# Designing a minibinder against a DUF721 domain-containing protein

The target is a DUF721 domain-containing protein from the FCB group.

Target sequence: MRKINSAIDRIVARIAGGNAMLEHRALRDWNVVVGKVVAQVSVPVRVVKGTLYVSVKNSTWRQELSMLKPQILKKYEEKFGAGIIRDIHFQ

Starting binder sequence: MSEKEGNEEDEKRNRRMRKLMKPKRKAFKEMVELEKEAKGASGKKKKKIMKKIKKIYKKLKKLEKALAKIIKEDNS

Backbone model:
Amino acid sequence: MRKINSAIDRIVARIAGGNAMLEHRALRDWNVVVGKVVAQVSVPVRVVKGTLYVSVKNSTWRQELSMLKPQILKKYEEKFGAGIIRDIHFQ
Amino acid sequence: MSEKEGNEEDEKRNRRMRKLMKPKRKAFKEMVELEKEAKGASGKKKKKIMKKIKKIYKKLKKLEKALAKIIKEDNS
Repeated sequence: MRKINSAIDRIVARIAGGNAMLEHRALRDWNVVVGKVVAQVSVPVRVVKGTLYVSVKNSTWRQELSMLKPQILKKYEEKFGAGIIRDIHFQ
Repeated sequence: MSEKEGNEEDEKRNRRMRKLMKPKRKAFKEMVELEKEAKGASGKKKKKIMKKIKKIYKKLKKLEKALAKIIKEDNS
């Protein structure tokens, strides 16, 4: 179980110039958010203006993950706060 | 043709995958809703919600195990 000191992380991120630390943590925690199976067929690439870009193995898996997008976004909101990851682009 | 046979195997694997992914998506959605509910709860109410989350987590683990087998077959 990965434990995030989210309150301290948010304070440090704001002091250090915004959300860069939290965005890095959002990339690192993809497997925790989506589970091992989804993480085996997808790779988080970057966060740009609140959109998480995720590379997916094939179109079939892209379709399946797109159907999970609302729930994945809710998990990101609960874990990192509103406004860090606002959308996901599957490619 | 061998391309046609390869596509049939891919289609069977995709059907098996989708059959498992549908209940996984439902369980994932339910767990997310319960986690949100638990965050706003305390005491006995929170304990009850955490029990439900534990049951769903077990279901997700079983589905993930079955899905992992399909992914291994695809990579072989």

All structures and rankings here come from computed predictions of the interface, not from measurements of binding.

## Step 1: K to Y at position 29

Replacing K with Y at position 29 ranks far lower than the starting design, which remains the parent sequence. K29, on the binder's first helix, rests against target Q71. With Y29, the binder has no reliably predicted placement. A rigid ring may fit this spot less well than a flexible chain.

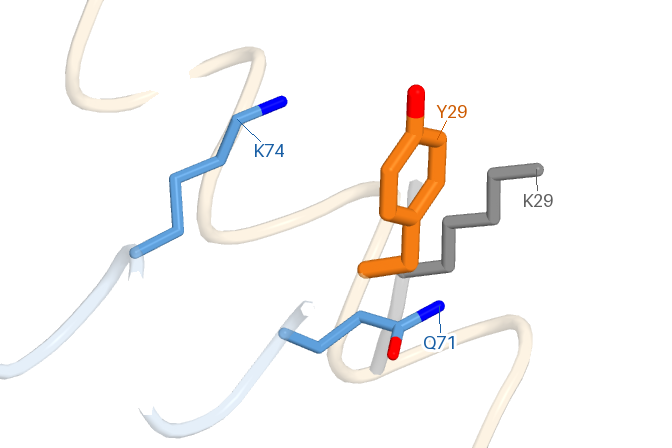
K to Y at position 29, with the old side chain in gray, the new one in orange, and target Q71 and K74 in blue. Dashes in these pictures mark polar contacts in a single prediction; a bond that most other predictions lack is treated as absent in the text.

## Step 2: K to F at position 29, E to P at position 33

Together, K to F at position 29 and E to P at position 33 rank lower and are dropped. Binder K29 meets target Q71, while binder E33 has no consistent partner, and the variant's placement is uncertain. Another ring at 29 could be responsible, but so could proline, which interrupts a helix's backbone hydrogen bonds.

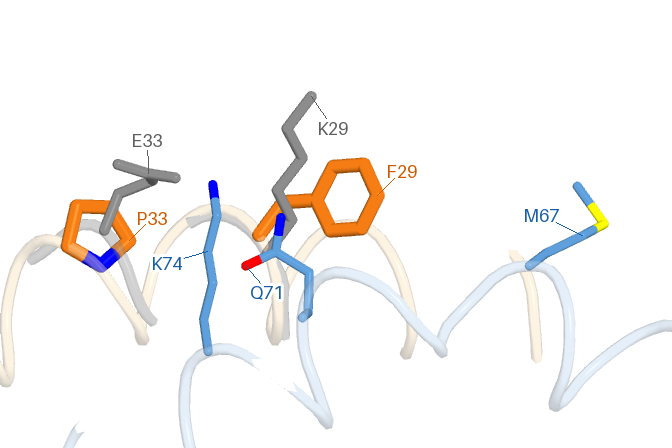
K to F at position 29 and E to P at position 33, with target M67, Q71 and K74.

## Step 3: L to K at position 67

L to K at position 67 ranks much lower, so leucine stays. On the binder's second helix, L67 makes a hydrophobic contact with target V37. The lysine variant yields no dependable complex, plausibly because a charge is costly to bury against valine.

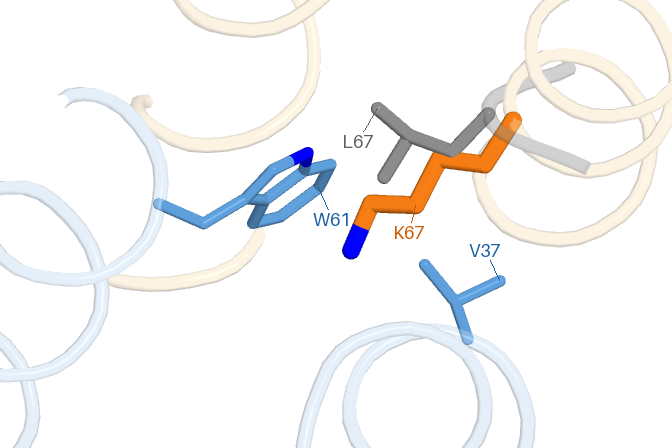
L to K at position 67, overlaid on the parent's pose, with target V37 and W61.

## Step 4: K to R at position 24, E to L at position 64

The design with K to R at position 24 and E to L at position 64 ranks far below the parent sequence and is discarded. Binder K24, on the first helix, grazes target V34 and V38, and binder E64, on the second, lies against target V37. Leucine might seem a natural partner for valine, but the new complex is too uncertain to show which replacement does the harm.

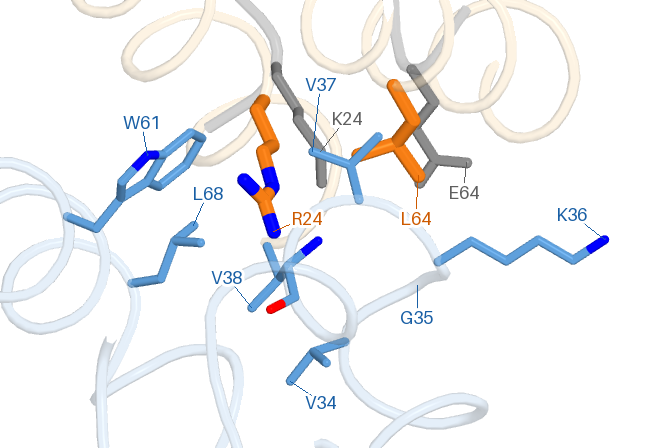
K to R at position 24 and E to L at position 64, overlaid on the parent's pose, with target residues including V34, V37 and V38.

## Step 5: R to L at position 18, K to E at position 39

Combining R to L at position 18 with K to E at position 39 ranks far lower, and neither is kept. Along the first helix, binder R18 brushes target T60 and E64, and binder K39 forms a salt bridge with target E78. The variant cannot be placed with confidence. Each replacement removes a positive charge near a target glutamate, so either or both could matter.

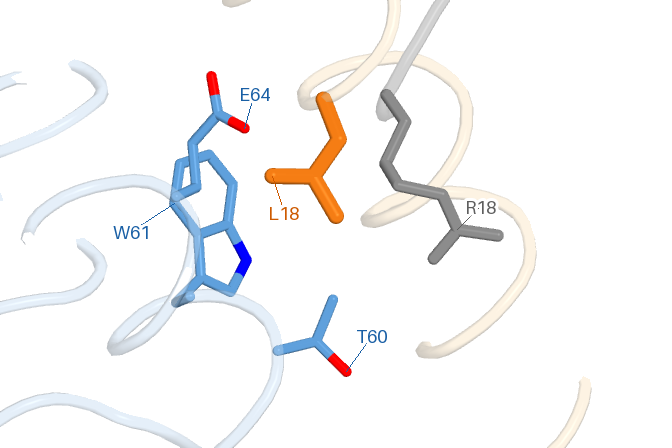
R to L at position 18, with target T60, W61 and E64.

## Step 6: M to T at position 17

M to T at position 17 ranks far higher and gives a new parent sequence. On the first helix, M17 spreads across target T60, W61 and E64, whereas T17 contacts only W61. Binder L67 now also reaches that tryptophan. One reading is that the shorter side chain lets both helices settle around the ring, so a residue can touch less while the whole interface fits better.

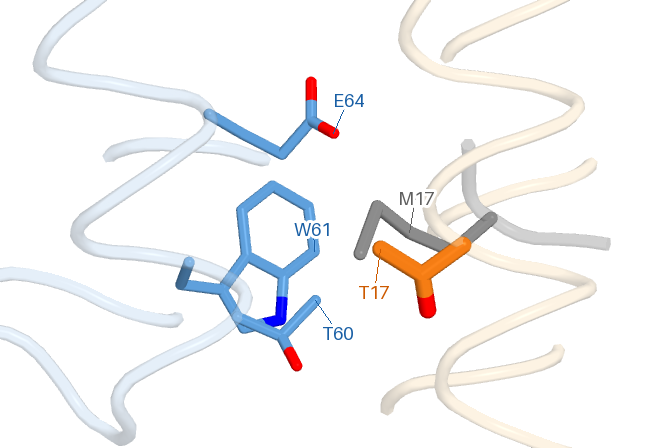
M to T at position 17, with target T60, W61 and E64.

## Step 7: M to H at position 21, F to D at position 28

With M to H at position 21 and F to D at position 28, the rank is about unchanged, and the parent sequence stands. On the first helix, M21 sits against target W61 and E64, and F28 against target L68, Q71 and K75. The variant docks differently, with binder H21 on target V43 and binder D28 on target R28. The tie therefore does not show that polar residues suit the original site.

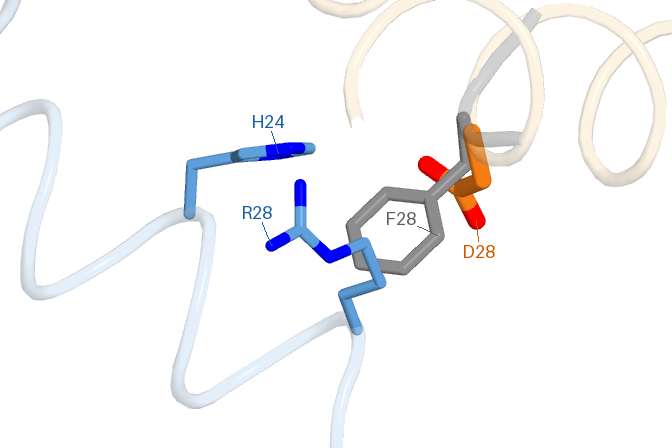
F to D at position 28, with the old binder overlaid on the new pose beside target H24 and R28.

## Step 8: V to H at position 32

Changing V to H at position 32 sends the design far down the ranking, so valine is retained. V32, on the first helix, nestles against target K74 and K75, probably using the hydrocarbon portions of those lysines. No trustworthy arrangement emerges for histidine, which may be too bulky or polar here.

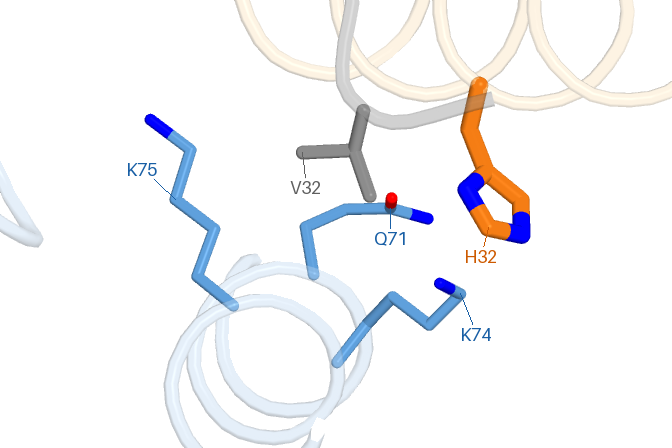
V to H at position 32, with target Q71, K74 and K75.

## Step 9: M to S at position 1, K to A at position 36

M to S at position 1 plus K to A at position 36 ranks higher, and both enter the parent sequence. Position 1, in the binder's terminal loop, has no lasting target contact either way. Neither does K36 on the first helix, but A36 lightly touches target K74 and E78. Removing a positive charge near target K74 may help, though the two replacements are not tested separately.

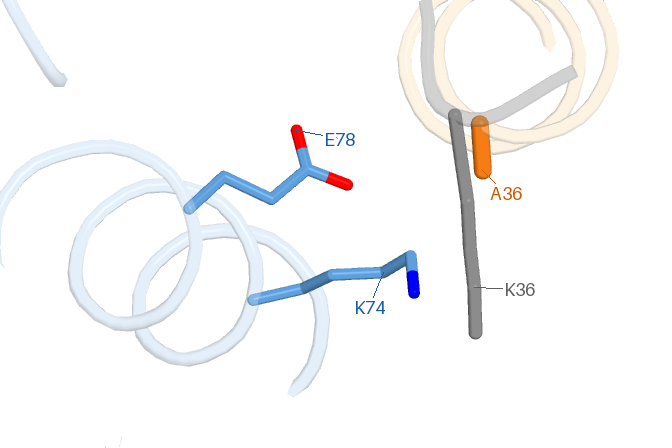
K to A at position 36, with target K74 and E78.

## Step 10: K to R at position 39, L to E at position 67

A far lower rank follows K to R at position 39 with L to E at position 67, and the pair is set aside. In this parent, binder K39 only skims target E78, while binder L67 lies against target V37 and W61. The variant's docking is unresolved. Arginine preserves the charge at 39, so suspicion falls on charging position 67, as in step 3.

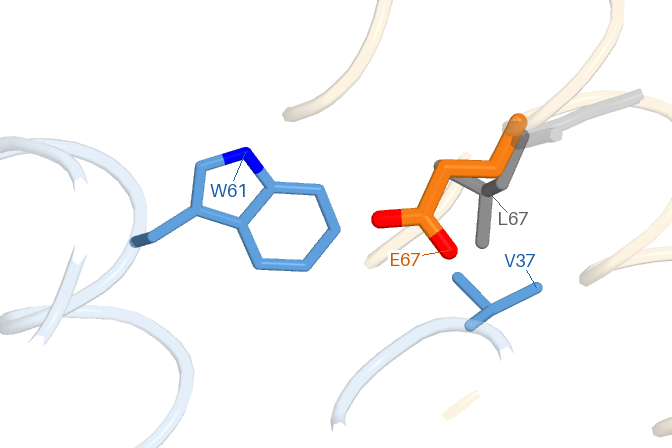
L to E at position 67, overlaid on the parent's pose, with target V37 and W61.

## Step 11: K to Y at position 24, E to K at position 30

K to Y at position 24 and E to K at position 30 together rank higher, and both first-helix replacements are carried forward. Y24 keeps lysine's light contact with target V34 and V38 and extends it to L68. Position 30 has no regular target partner before or after. Elsewhere, binder F28 gains packing against target V34, and binder D74 against target K57. Tyrosine plausibly suits the hydrophobic patch, although binder K30 may contribute indirectly.

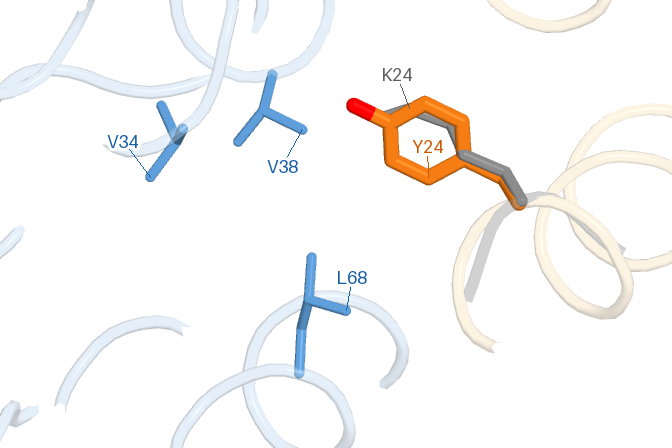
K to Y at position 24, with target V34, V38 and L68.

## Step 12: M to I at position 21

M to I at position 21 ranks much lower, so methionine remains. Both side chains contact target W61 and E64, but their neighbors shift. Binder Y24 gains packing against target V38, and binder R25 against target E64. Meanwhile, binder N14 loses its hydrogen bond and packing with target T60, and binder T17 leaves target W61. Isoleucine branches close to the backbone and may push this stretch of helix away.

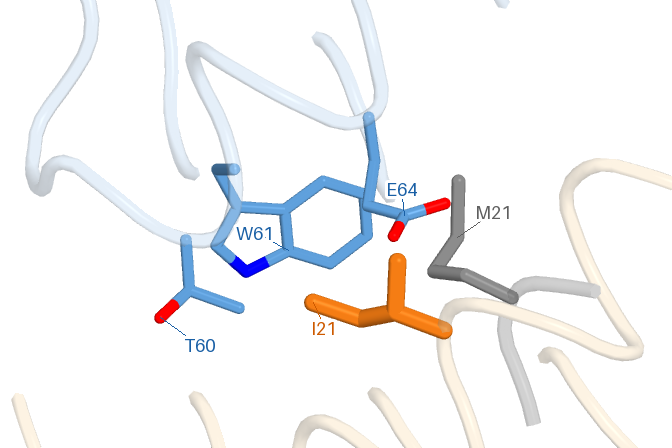
M to I at position 21, with target T60, W61 and E64.

## Step 13: L to M at position 60, K to A at position 61

The ranking hardly moves with L to M at position 60 and K to A at position 61, and neither is adopted. These second-helix positions make no consistent target contact in either design, which fits the neutral result.

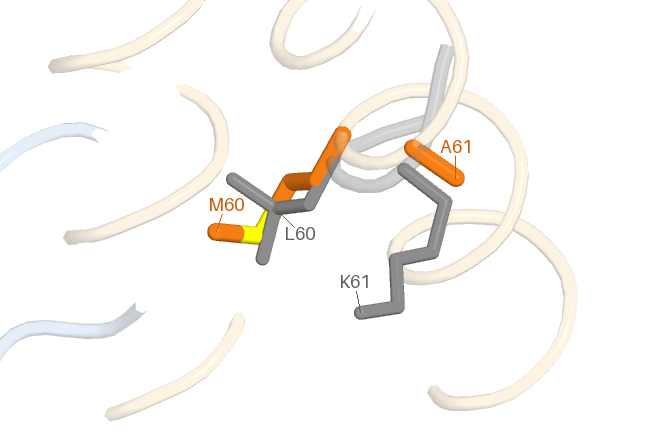
L to M at position 60 and K to A at position 61, with no target residue near enough to draw.

## Step 14: Y to E at position 24

Y to E at position 24 ranks lower, and the parent sequence keeps tyrosine. The light contacts with target V34, V38 and L68 disappear, and binder F28 loses its contact with target V34. This single replacement suggests that a ring suits the nonpolar patch better than a carboxylate does, perhaps partly by supporting F28.

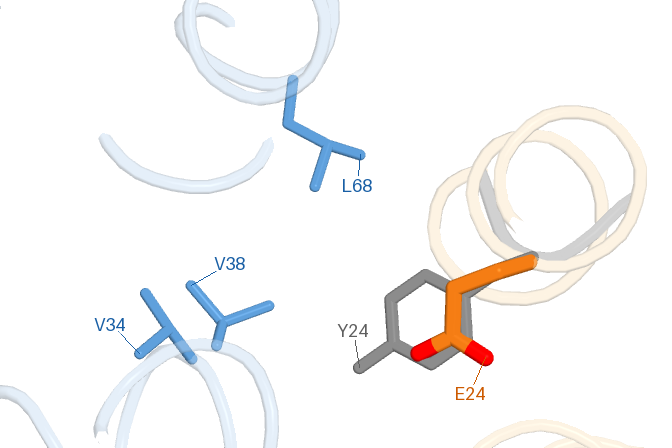
Y to E at position 24, with target V34, V38 and L68.

## Step 15: N to P at position 7, E to D at position 33

N to P at position 7 with E to D at position 33 ranks about level with the parent sequence, which stays. Neither position engages the target steadily, before or after. Proline may be tolerated because it falls near the start of the first helix.

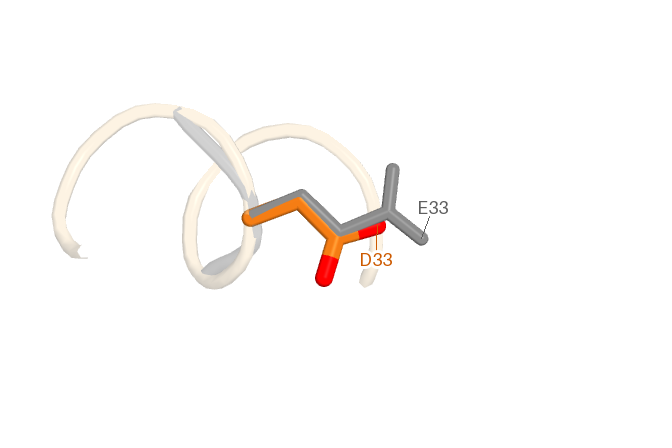
E to D at position 33, with no target residue close enough to show.

## Step 16: E to D at position 33, G to R at position 40

Pairing E to D at position 33 with G to R at position 40 leaves the rank much the same, and neither is kept. Binder D33 forms a salt bridge with target K74 that E33 lacks, while position 40, farther along the first helix, remains without a partner. The bridge is absent in step 15, so it may be too marginal to matter.

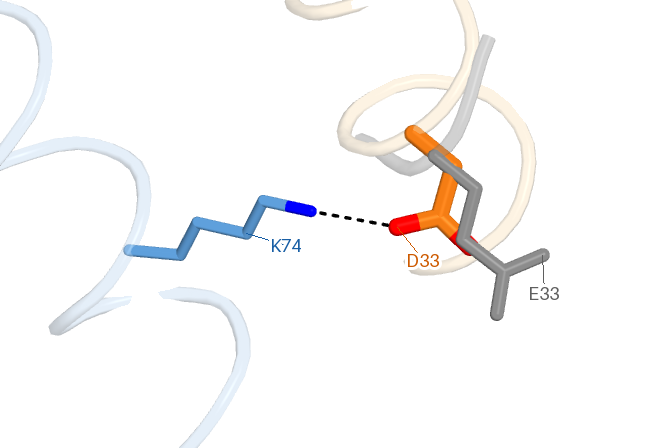
E to D at position 33, with target K74.

## The resulting design

The best design comes from step 11 and ranks far higher than the start, with a confidently predicted interface. It carries M to S at position 1, M to T at 17, K to Y at 24, E to K at 30 and K to A at 36.

Final binder sequence: SSEKEGNEEDEKRNRRTRKLMKPYRKAFKKMVELEAEAKGASGKKKKKIMKKIKKIYKKLKKLEKALAKIIKEDNS

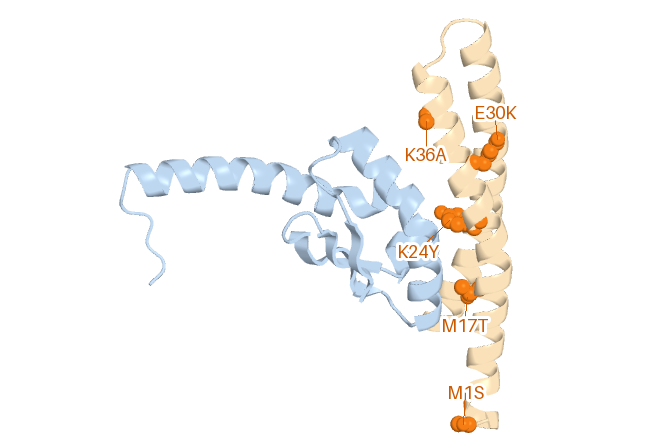
The whole final complex, with the target in pale blue, the binder in pale orange, and side chains that differ from the start as orange spheres.

## What this target wants from a binder

The predictions favor two helices fitted around target W61 and the nearby hydrophobic surface. Binder T17, M21, L67 and I71 all contact that ring. Threonine in place of methionine at 17 is the clearest gain, while 21 favors flexible methionine over isoleucine and 67 favors a nonpolar side chain. Aromatic binder residues at 24 and 28 suit the patch around target V34 and L68. Farther along, flexible K29 meets target Q71, and compact V32 meets target Q71, K74 and K75.

Polar contacts border this core. Binder R25, K39 and D74 form modelled salt bridges with target E64, E78 and K57, respectively, and binder N14 and N75 hydrogen-bond to target T60 and K57. None of these is tested alone.

The predictions argue against charge at binder position 67, isoleucine at 21, glutamate at 24, aromatic rings at 29 and histidine at 32. Polar replacements at 21 and 28 together shift the modelled docking without improving the rank.